The site on cytosine deaminase posed a problem of mixed chemistry: a binder had to cover exposed nonpolar side chains while accommodating the backbone polar groups of a loop and the charged residues on the helices around it.

The target sequence was: MDDSKGLALAFEEAKISYDEGGVPIGAALIAADGKVLGRGRNMRVQSSNPILHGETSCLQNAGRLPSSAYKGSTMYTTLSPCDMCTGACILYGIARVVIGENKTFLGGEAYLRQRGVEVVVLDSAECRGLMERFIAEKPEVWNEDIGVEERVYSREGVEAPSV

The starting design, a 78-residue minibinder, was: GRRAEAIRELEAFLMIAAYNIRQYARSFAFLRRELRENPEGSERAERARATLRELREQFRDYMEEFRRELREKLEAVA

Here is the predicted structure of the unmutated complex.
Amino acid sequence: MDDSKGLALAFEEAKISYDEGGVPIGAALIAADGKVLGRGRNMRVQSSNPILHGETSCLQNAGRLPSSAYKGSTMYTTLSPCDMCTGACILYGIARVVIGENKTFLGGEAYLRQRGVEVVVLDSAECRGLMERFIAEKPEVWNEDIGVEERVYSREGVEAPSV
Amino acid sequence: GRRAEAIRELEAFLMIAAYNIRQYARSFAFLRRELRENPEGSERAERARATLRELREQFRDYMEEFRRELREKLEAVA
């Protein structure tokens, strides 16, 4: 499958998540022969589920697959994958990860490459623009999704003293 | 007001950048460790070296854009 077409499927999922009020990150898993094995989007907000990122949601929706189905496959994702999703791609032997952008978040690309996964970053303005818009609108939700729940001035977790 | 909004935008920008710069630092540390722990000329060492070259270039470009955006956001606060 052409990488721009594969990323477009992932971006469609990202747009759906955005329209639902969620984190606009989408993914698509494409078999070696070009068949769509699954698609998914971040569901943190929609399902109150912190482990359903775009990639893991995609894997869930692809369902129970034999290991041979992942051979030569490509995960398209609109944003650089976090450590959790990086691990999932490695675990199942996904051959390639094609990333829309890594300017709003840099994930586990170095680890993916070192584990023998081909990594391509397309520098998609559409993917970056949608993420930048979301972060400006709902920075607290984004901070939750990447494990940073406070802004810089509140990262210390300080509570006002009681009397 | 307009200044208060500019300050919030600067704060959000710095939070994102701090996280990403830390991720670059972690990636560099990981790849340098891969070079130390694998024989020179091995596939794993060569893969780490190639990835380091690419990551350094990406980081240079990232920091150039960061400096430009930081300047613009600081000017908006003034």

All structures and outcomes were computed rather than measured, with effects on binding predicted from modelled interfaces. Initially, binder helix 1 ran from target I135 across the loop bearing F105 and L106 to Q114, while helix 2 met target K103, R113, Q114 and R128, among others. Each step made substitutions in the best binder so far, the incumbent.

Step 1 changed Y to Q at position 19, and the modelled interaction got stronger. The tyrosine, on helix 1, had rested against target F105, I146 and V148, whereas the glutamine kept only I146. Elsewhere, binder M15 reached target N143 and binder R26 formed a salt bridge with target D83, although binder Q58 lost its hydrogen bond to target N102. The slimmer side chain may have let the helix settle differently. Q19 was carried forward.

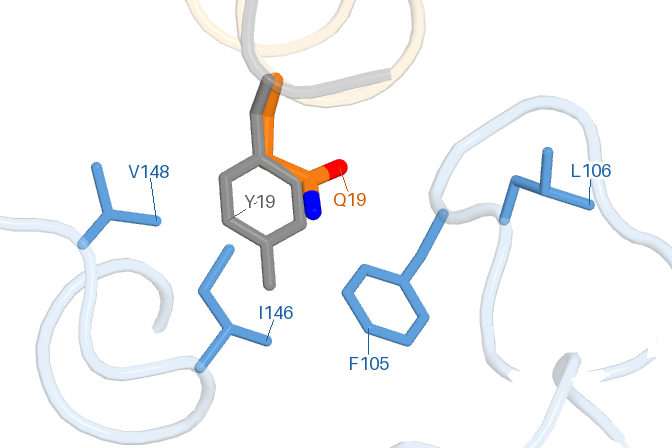
Y to Q at position 19 beside target F105, L106, I146 and V148, with the old side chain gray, the new one orange and target residues blue. Each close-up shows one of several predicted models, with close polar atoms joined by dashes; the discussion ignores those that don't recur across predictions.

Step 2 combined R to W at position 22 with L to M at position 31 and scored below the incumbent. On helix 1, R22 had lacked a stable partner, and the tryptophan only grazed target R151. Position 31 exchanged contact with target A110 for Q114. A large ring with little to bury against probably offered little, but either substitution could have been responsible, and both were dropped.

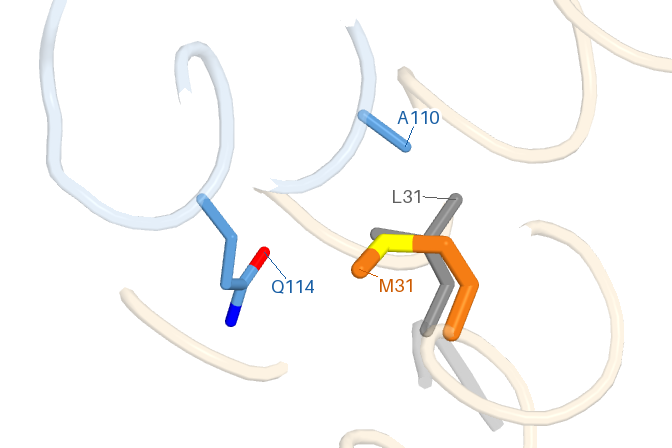
L to M at position 31, with target A110 and Q114.

In step 3, E to D at position 11 and F to H at position 30 were together predicted to be strongly deleterious. Neither acid at 11 engaged the target. Binder F30 had lain against target A110, Y111 and Q114, but the smaller, more polar histidine retained only Y111. The bridge from binder R26 to target D83 also disappeared. Poorer nonpolar coverage at 30 seemed the likelier cause, and the pair was discarded.

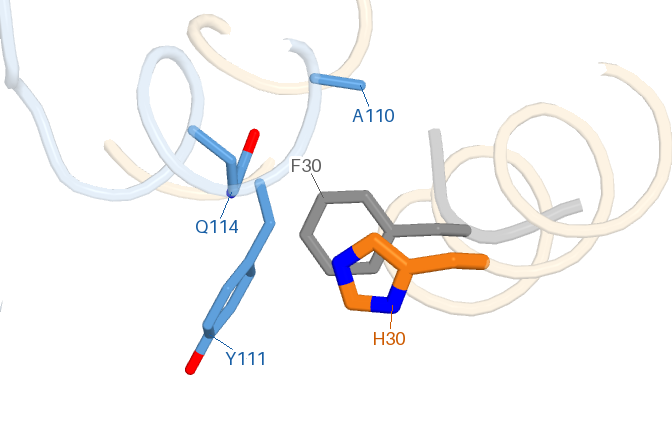
F to H at position 30, with target A110, Y111 and Q114.

Step 4 introduced E to I at position 11 and F to L at position 13, and the modelled interface improved. Neither helix 1 position had a lasting target contact before or after. Binder Q23 gained contact with target F105, binder M15 left target N143, and binder E69 came near the like-charged target E132. These shifts did not explain the gain. Both substitutions entered the incumbent.

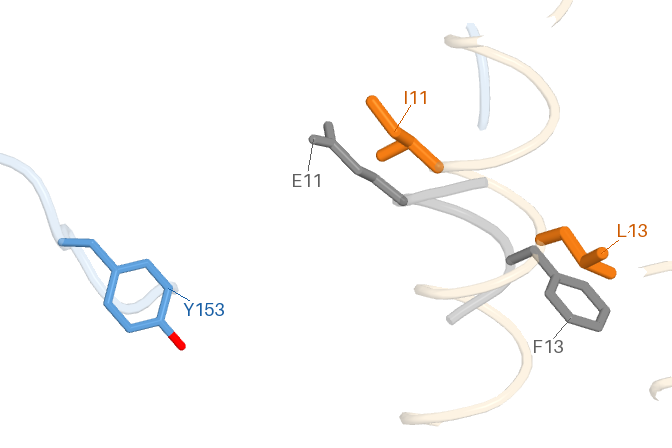
E to I at position 11 and F to L at position 13, with target Y153.

Step 5, I to R at position 11 with S to D at position 27, was expected to enhance affinity, and both were kept. The arginine brushed target P139, where isoleucine had held no contact. The serine had skimmed target L106 and G107, while the longer aspartate sat against target A110. Binder A12 gained contact with target I135, though binder Q23 lost its hydrogen bond to the target L106 backbone. Better filling near A110 was a plausible but unisolated contribution.

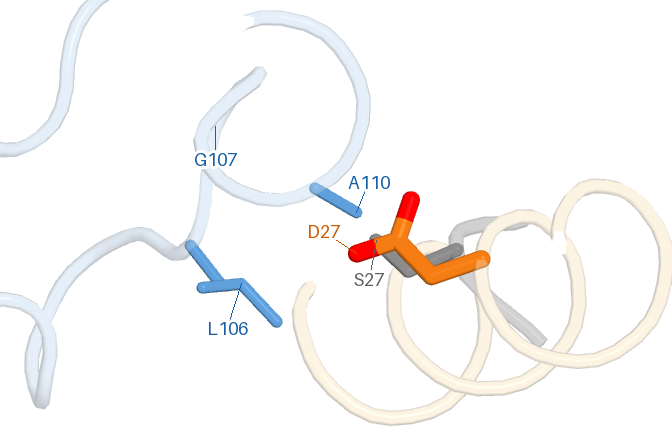
S to D at position 27, with target L106, G107 and A110.

With Q to S at position 23 and A to F at position 48 in step 6, the modelled interaction got much weaker. The serine stayed against target L106 and added a hydrogen bond to its backbone. On helix 2, the backbone bond from binder A48 to target Q114 gave way to phenylalanine packing, and binder E34 lost its hold on Q114. The ring may have crowded the polar groups around that glutamine. Neither substitution was kept.

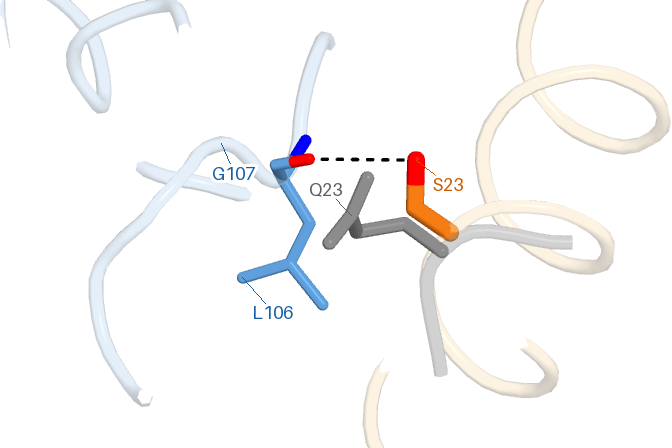
Q to S at position 23, with target L106 and G107.

Step 7 paired R to S at position 11 with E to Q at position 54 and was predicted to be neutral. The serine gave up the slight contact with target P139. On helix 2, E54 had by then only a marginal contact with target R113, and glutamine hydrogen-bonded to it. Binder T51 also reached R113. These small changes either mattered little or cancelled, and the incumbent stayed.

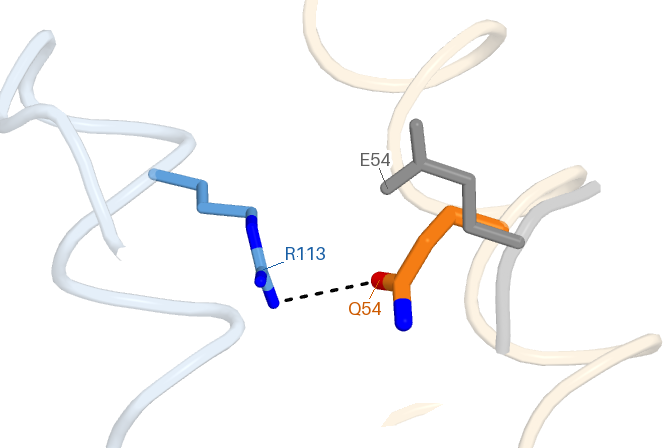
E to Q at position 54, with target R113.

Step 8, N to W at position 20 with A to T at position 48, scored about level with the incumbent and was not adopted. N20 had hydrogen-bonded to the target backbone at K103 and L106. Tryptophan leaned on those residues and bonded to the target N102 backbone, while binder Q19 took up a bond to L106. Binder positions 44 and 48 lost their backbone bonds to target Q114. Gains at the loop may have offset losses there.

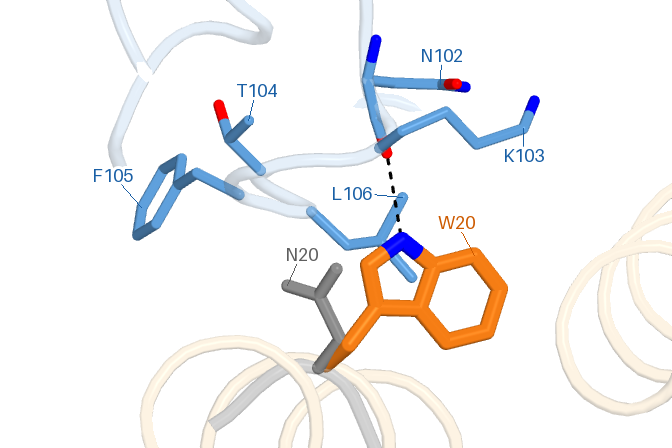
N to W at position 20, with target N102, K103, T104, F105 and L106.

Step 9 made four substitutions along helix 1: R to W at position 8, R to H at position 22, F to I at position 30 and E to N at position 34. The modelled interface deteriorated sharply, and all were dropped. Position 8 traded a glancing contact with target A136 for packing against target R155, and position 22 remained unengaged. Isoleucine lost all that F30 had made with target A110, Y111 and Q114, while asparagine kept a hydrogen bond to Q114 without the packing. As in step 3, suspicion fell on removing the phenyl ring, though it was never removed alone.

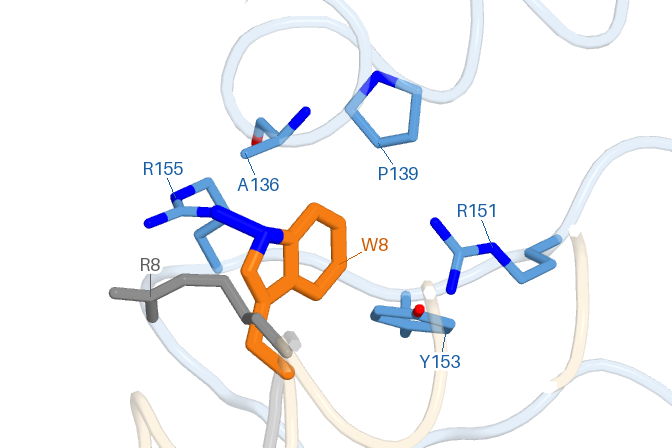
R to W at position 8, with the old binder laid onto the new pose, near target A136, P139 and R155.

Step 10 changed A to Y at position 12 and Y to W at position 24, a pair expected to reduce affinity and so set aside. The alanine had fitted against target I135 and A136. Tyrosine left I135, bonded to the A136 backbone and covered target P139, which binder M15 no longer reached. Either ring at 24 contacted target L106. The bulk at 12 may have displaced a neighbour's useful packing.

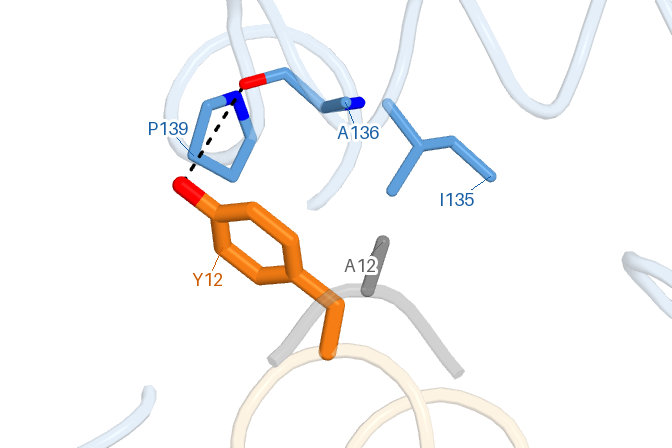
A to Y at position 12, with target I135, A136 and P139.

Step 11 brought E to R at position 5, A to E at position 18, N to V at position 20 and R to E at position 44, and the result scored above the incumbent. Position 18, previously unengaged, gained a salt bridge to target R151 and a hydrogen bond to target Y153. Valine could not make the asparagine's hydrogen bonds but lay against target F105 and L106, while binder Q19 bonded to the L106 backbone. Position 5 stayed out of contact, position 44 kept its backbone bond to target Q114, and binder E54 bridged to target R113. Positions 18 and 20 seemed the likeliest contributors, but their effects were not separated. All four were carried forward.

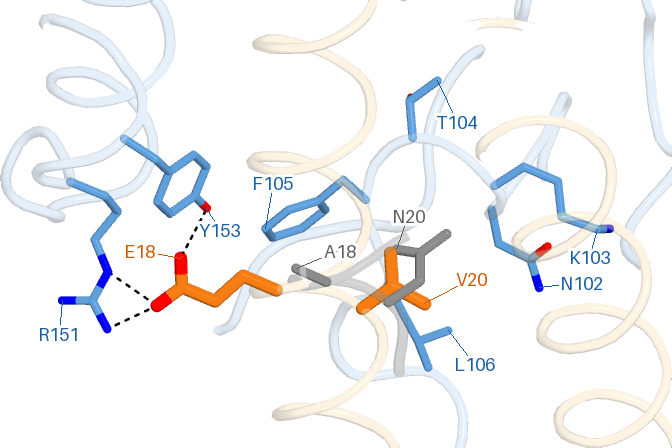
N to V at position 20 and A to E at position 18, with target residues including F105, L106, R151 and Y153.

After M to Q at position 15 and D to Q at position 27 in step 12, the modelled interaction got weaker. Q15 preserved the contact with target P139 and added hydrogen bonds to its backbone and to target N143. Q27 kept target A110, reached target L106 and bonded to the target backbone at G107 and A110. The contacts did not explain the decline, although burying amides can cost more in lost hydration than their bonds repay. The incumbent stood.

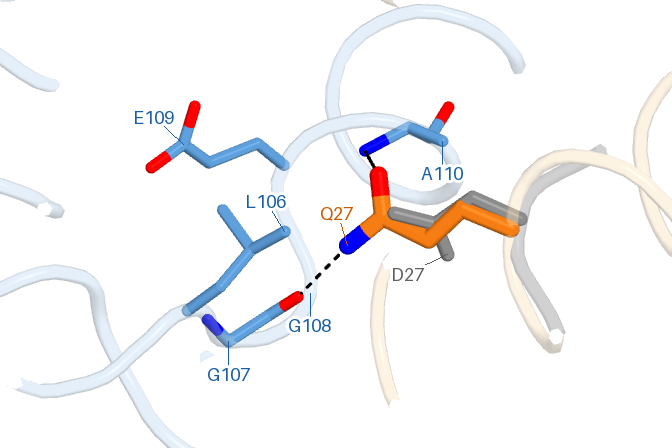
D to Q at position 27, with target L106, G107 and A110 among the residues drawn.

Step 13, M to W at position 15 alone, was predicted to be deleterious and was not retained. Tryptophan left target P139 for N143 and V148, hydrogen-bonding to N143. Binder A12 lost target I135, and binder Q19 lost both target F105 and its bond to the L106 backbone. The rigid indole apparently made its own contacts at the expense of its neighbours on helix 1.

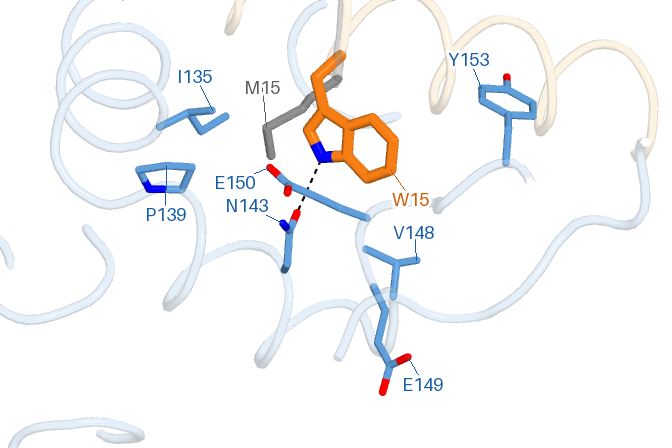
M to W at position 15, with target residues including I135, P139, N143 and V148.

In step 14, R to K at position 8 left predicted affinity essentially unchanged. Both side chains, near the start of helix 1, only brushed target A136, so exchanging one flexible cation for another at the rim presumably altered little. R8 stayed.

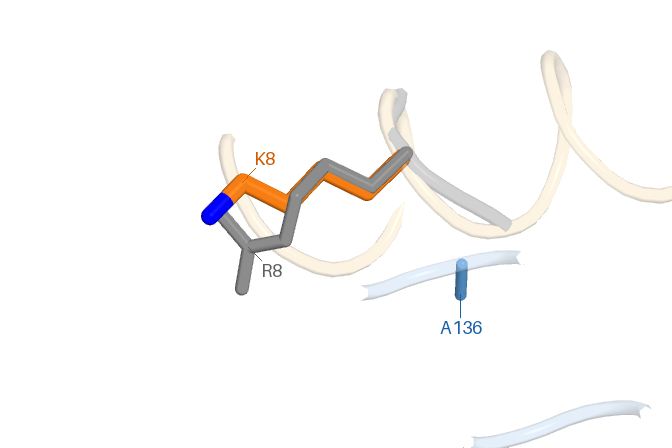
R to K at position 8, with target A136.

Step 15 repeated R to K at position 8 alongside E to S at position 44, and scored on a par with the incumbent, which remained in place. Lysine again grazed target A136. Position 44, on helix 2, bonded to target Q114 through its backbone, which probably explained why arginine, glutamate and serine all supported that contact.

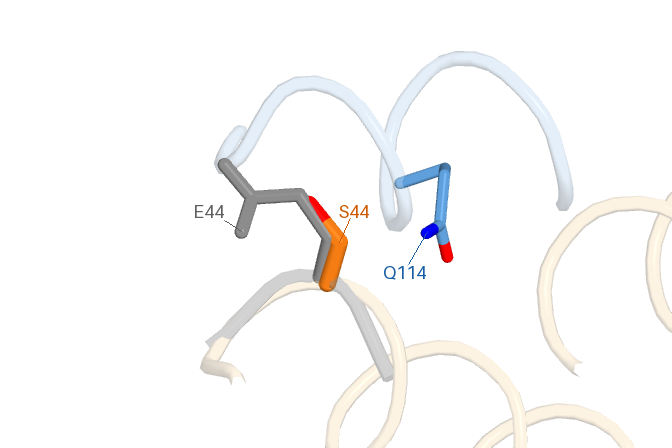
E to S at position 44, with target Q114.

Step 16, I to D at position 16 with E to K at position 34, was expected to reduce affinity greatly. Isoleucine had contacted target T104 and I135, but aspartate kept only T104. Lysine lost the glutamate's hydrogen bond and packing with target Q114, and binder F30 slipped off target A110. A charge in a partly nonpolar spot and a missing hydrogen bond acceptor could each have been costly. Both substitutions were discarded.

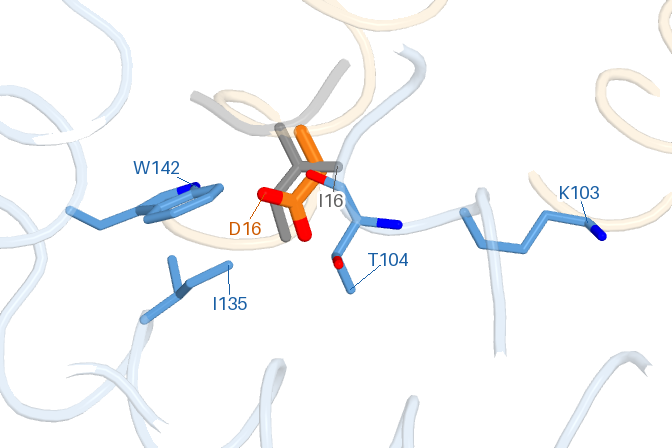
I to D at position 16, with target K103, T104, I135 and W142.

Step 17 changed R to N at position 11 and was predicted to be neutral, so R11 stayed. By then the arginine formed salt bridges with target E140 and E150, while asparagine had no stable partner. Those bridges apparently contributed little, as is common for ion pairs exposed to water.

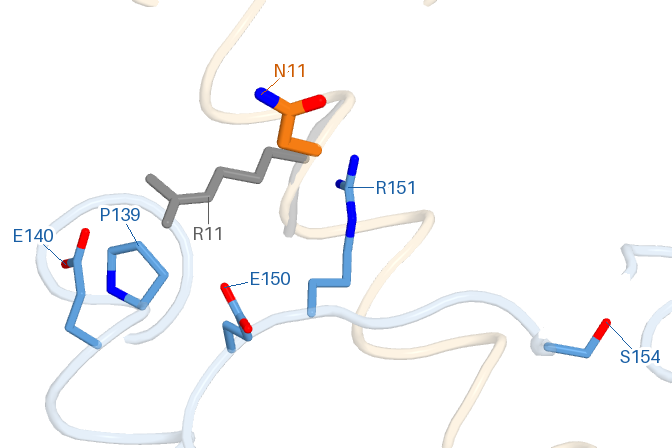
R to N at position 11, with target residues including P139, E140 and E150.

The best design overall was the one from step 11, which scored far above the start and had a confidently predicted interface. It differed from the start in carrying R5, R11, L13, E18, Q19, V20, D27 and E44.

Its sequence was: GRRARAIRELRALLMIAEQVIRQYARDFAFLRRELRENPEGSEEAERARATLRELREQFRDYMEEFRRELREKLEAVA

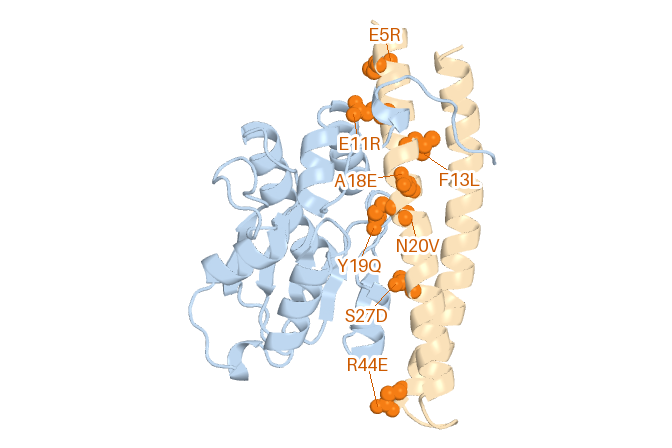
The whole final complex, with the target pale blue, the binder pale orange and side chains that differ from the start as orange spheres.

The predictions favored a binder whose first helix offered small or medium nonpolar side chains: A12, M15 and I16 around target I135, A136 and P139, and V20 against target F105 and L106. At binder position 19 they preferred glutamine to tyrosine. The favored designs kept a phenyl ring at 30 over target A110, Y111 and Q114, with binder E34 and a small residue at 48 preserving hydrogen bonds to Q114. Binder D27 by target A110 and E18 facing target R151 and Y153 each arrived with a gain, though only in combination with other substitutions. Further charge pairs joined binder R26, E54, and E65 with E69 to target D83, R113 and R128 respectively, but their individual worth was not established.

Binder positions 8, 11 and 44 tolerated several polar side chains. The predictions disfavored tryptophan at 15 and, on the less direct evidence of combined substitutions, large rings at 12 or 48, an acid at 16, a cation at 34 and the loss of phenylalanine at 30. Extra hydrogen bonds did not reliably improve the modelled interface, especially when the side chain making them disturbed its neighbours' packing.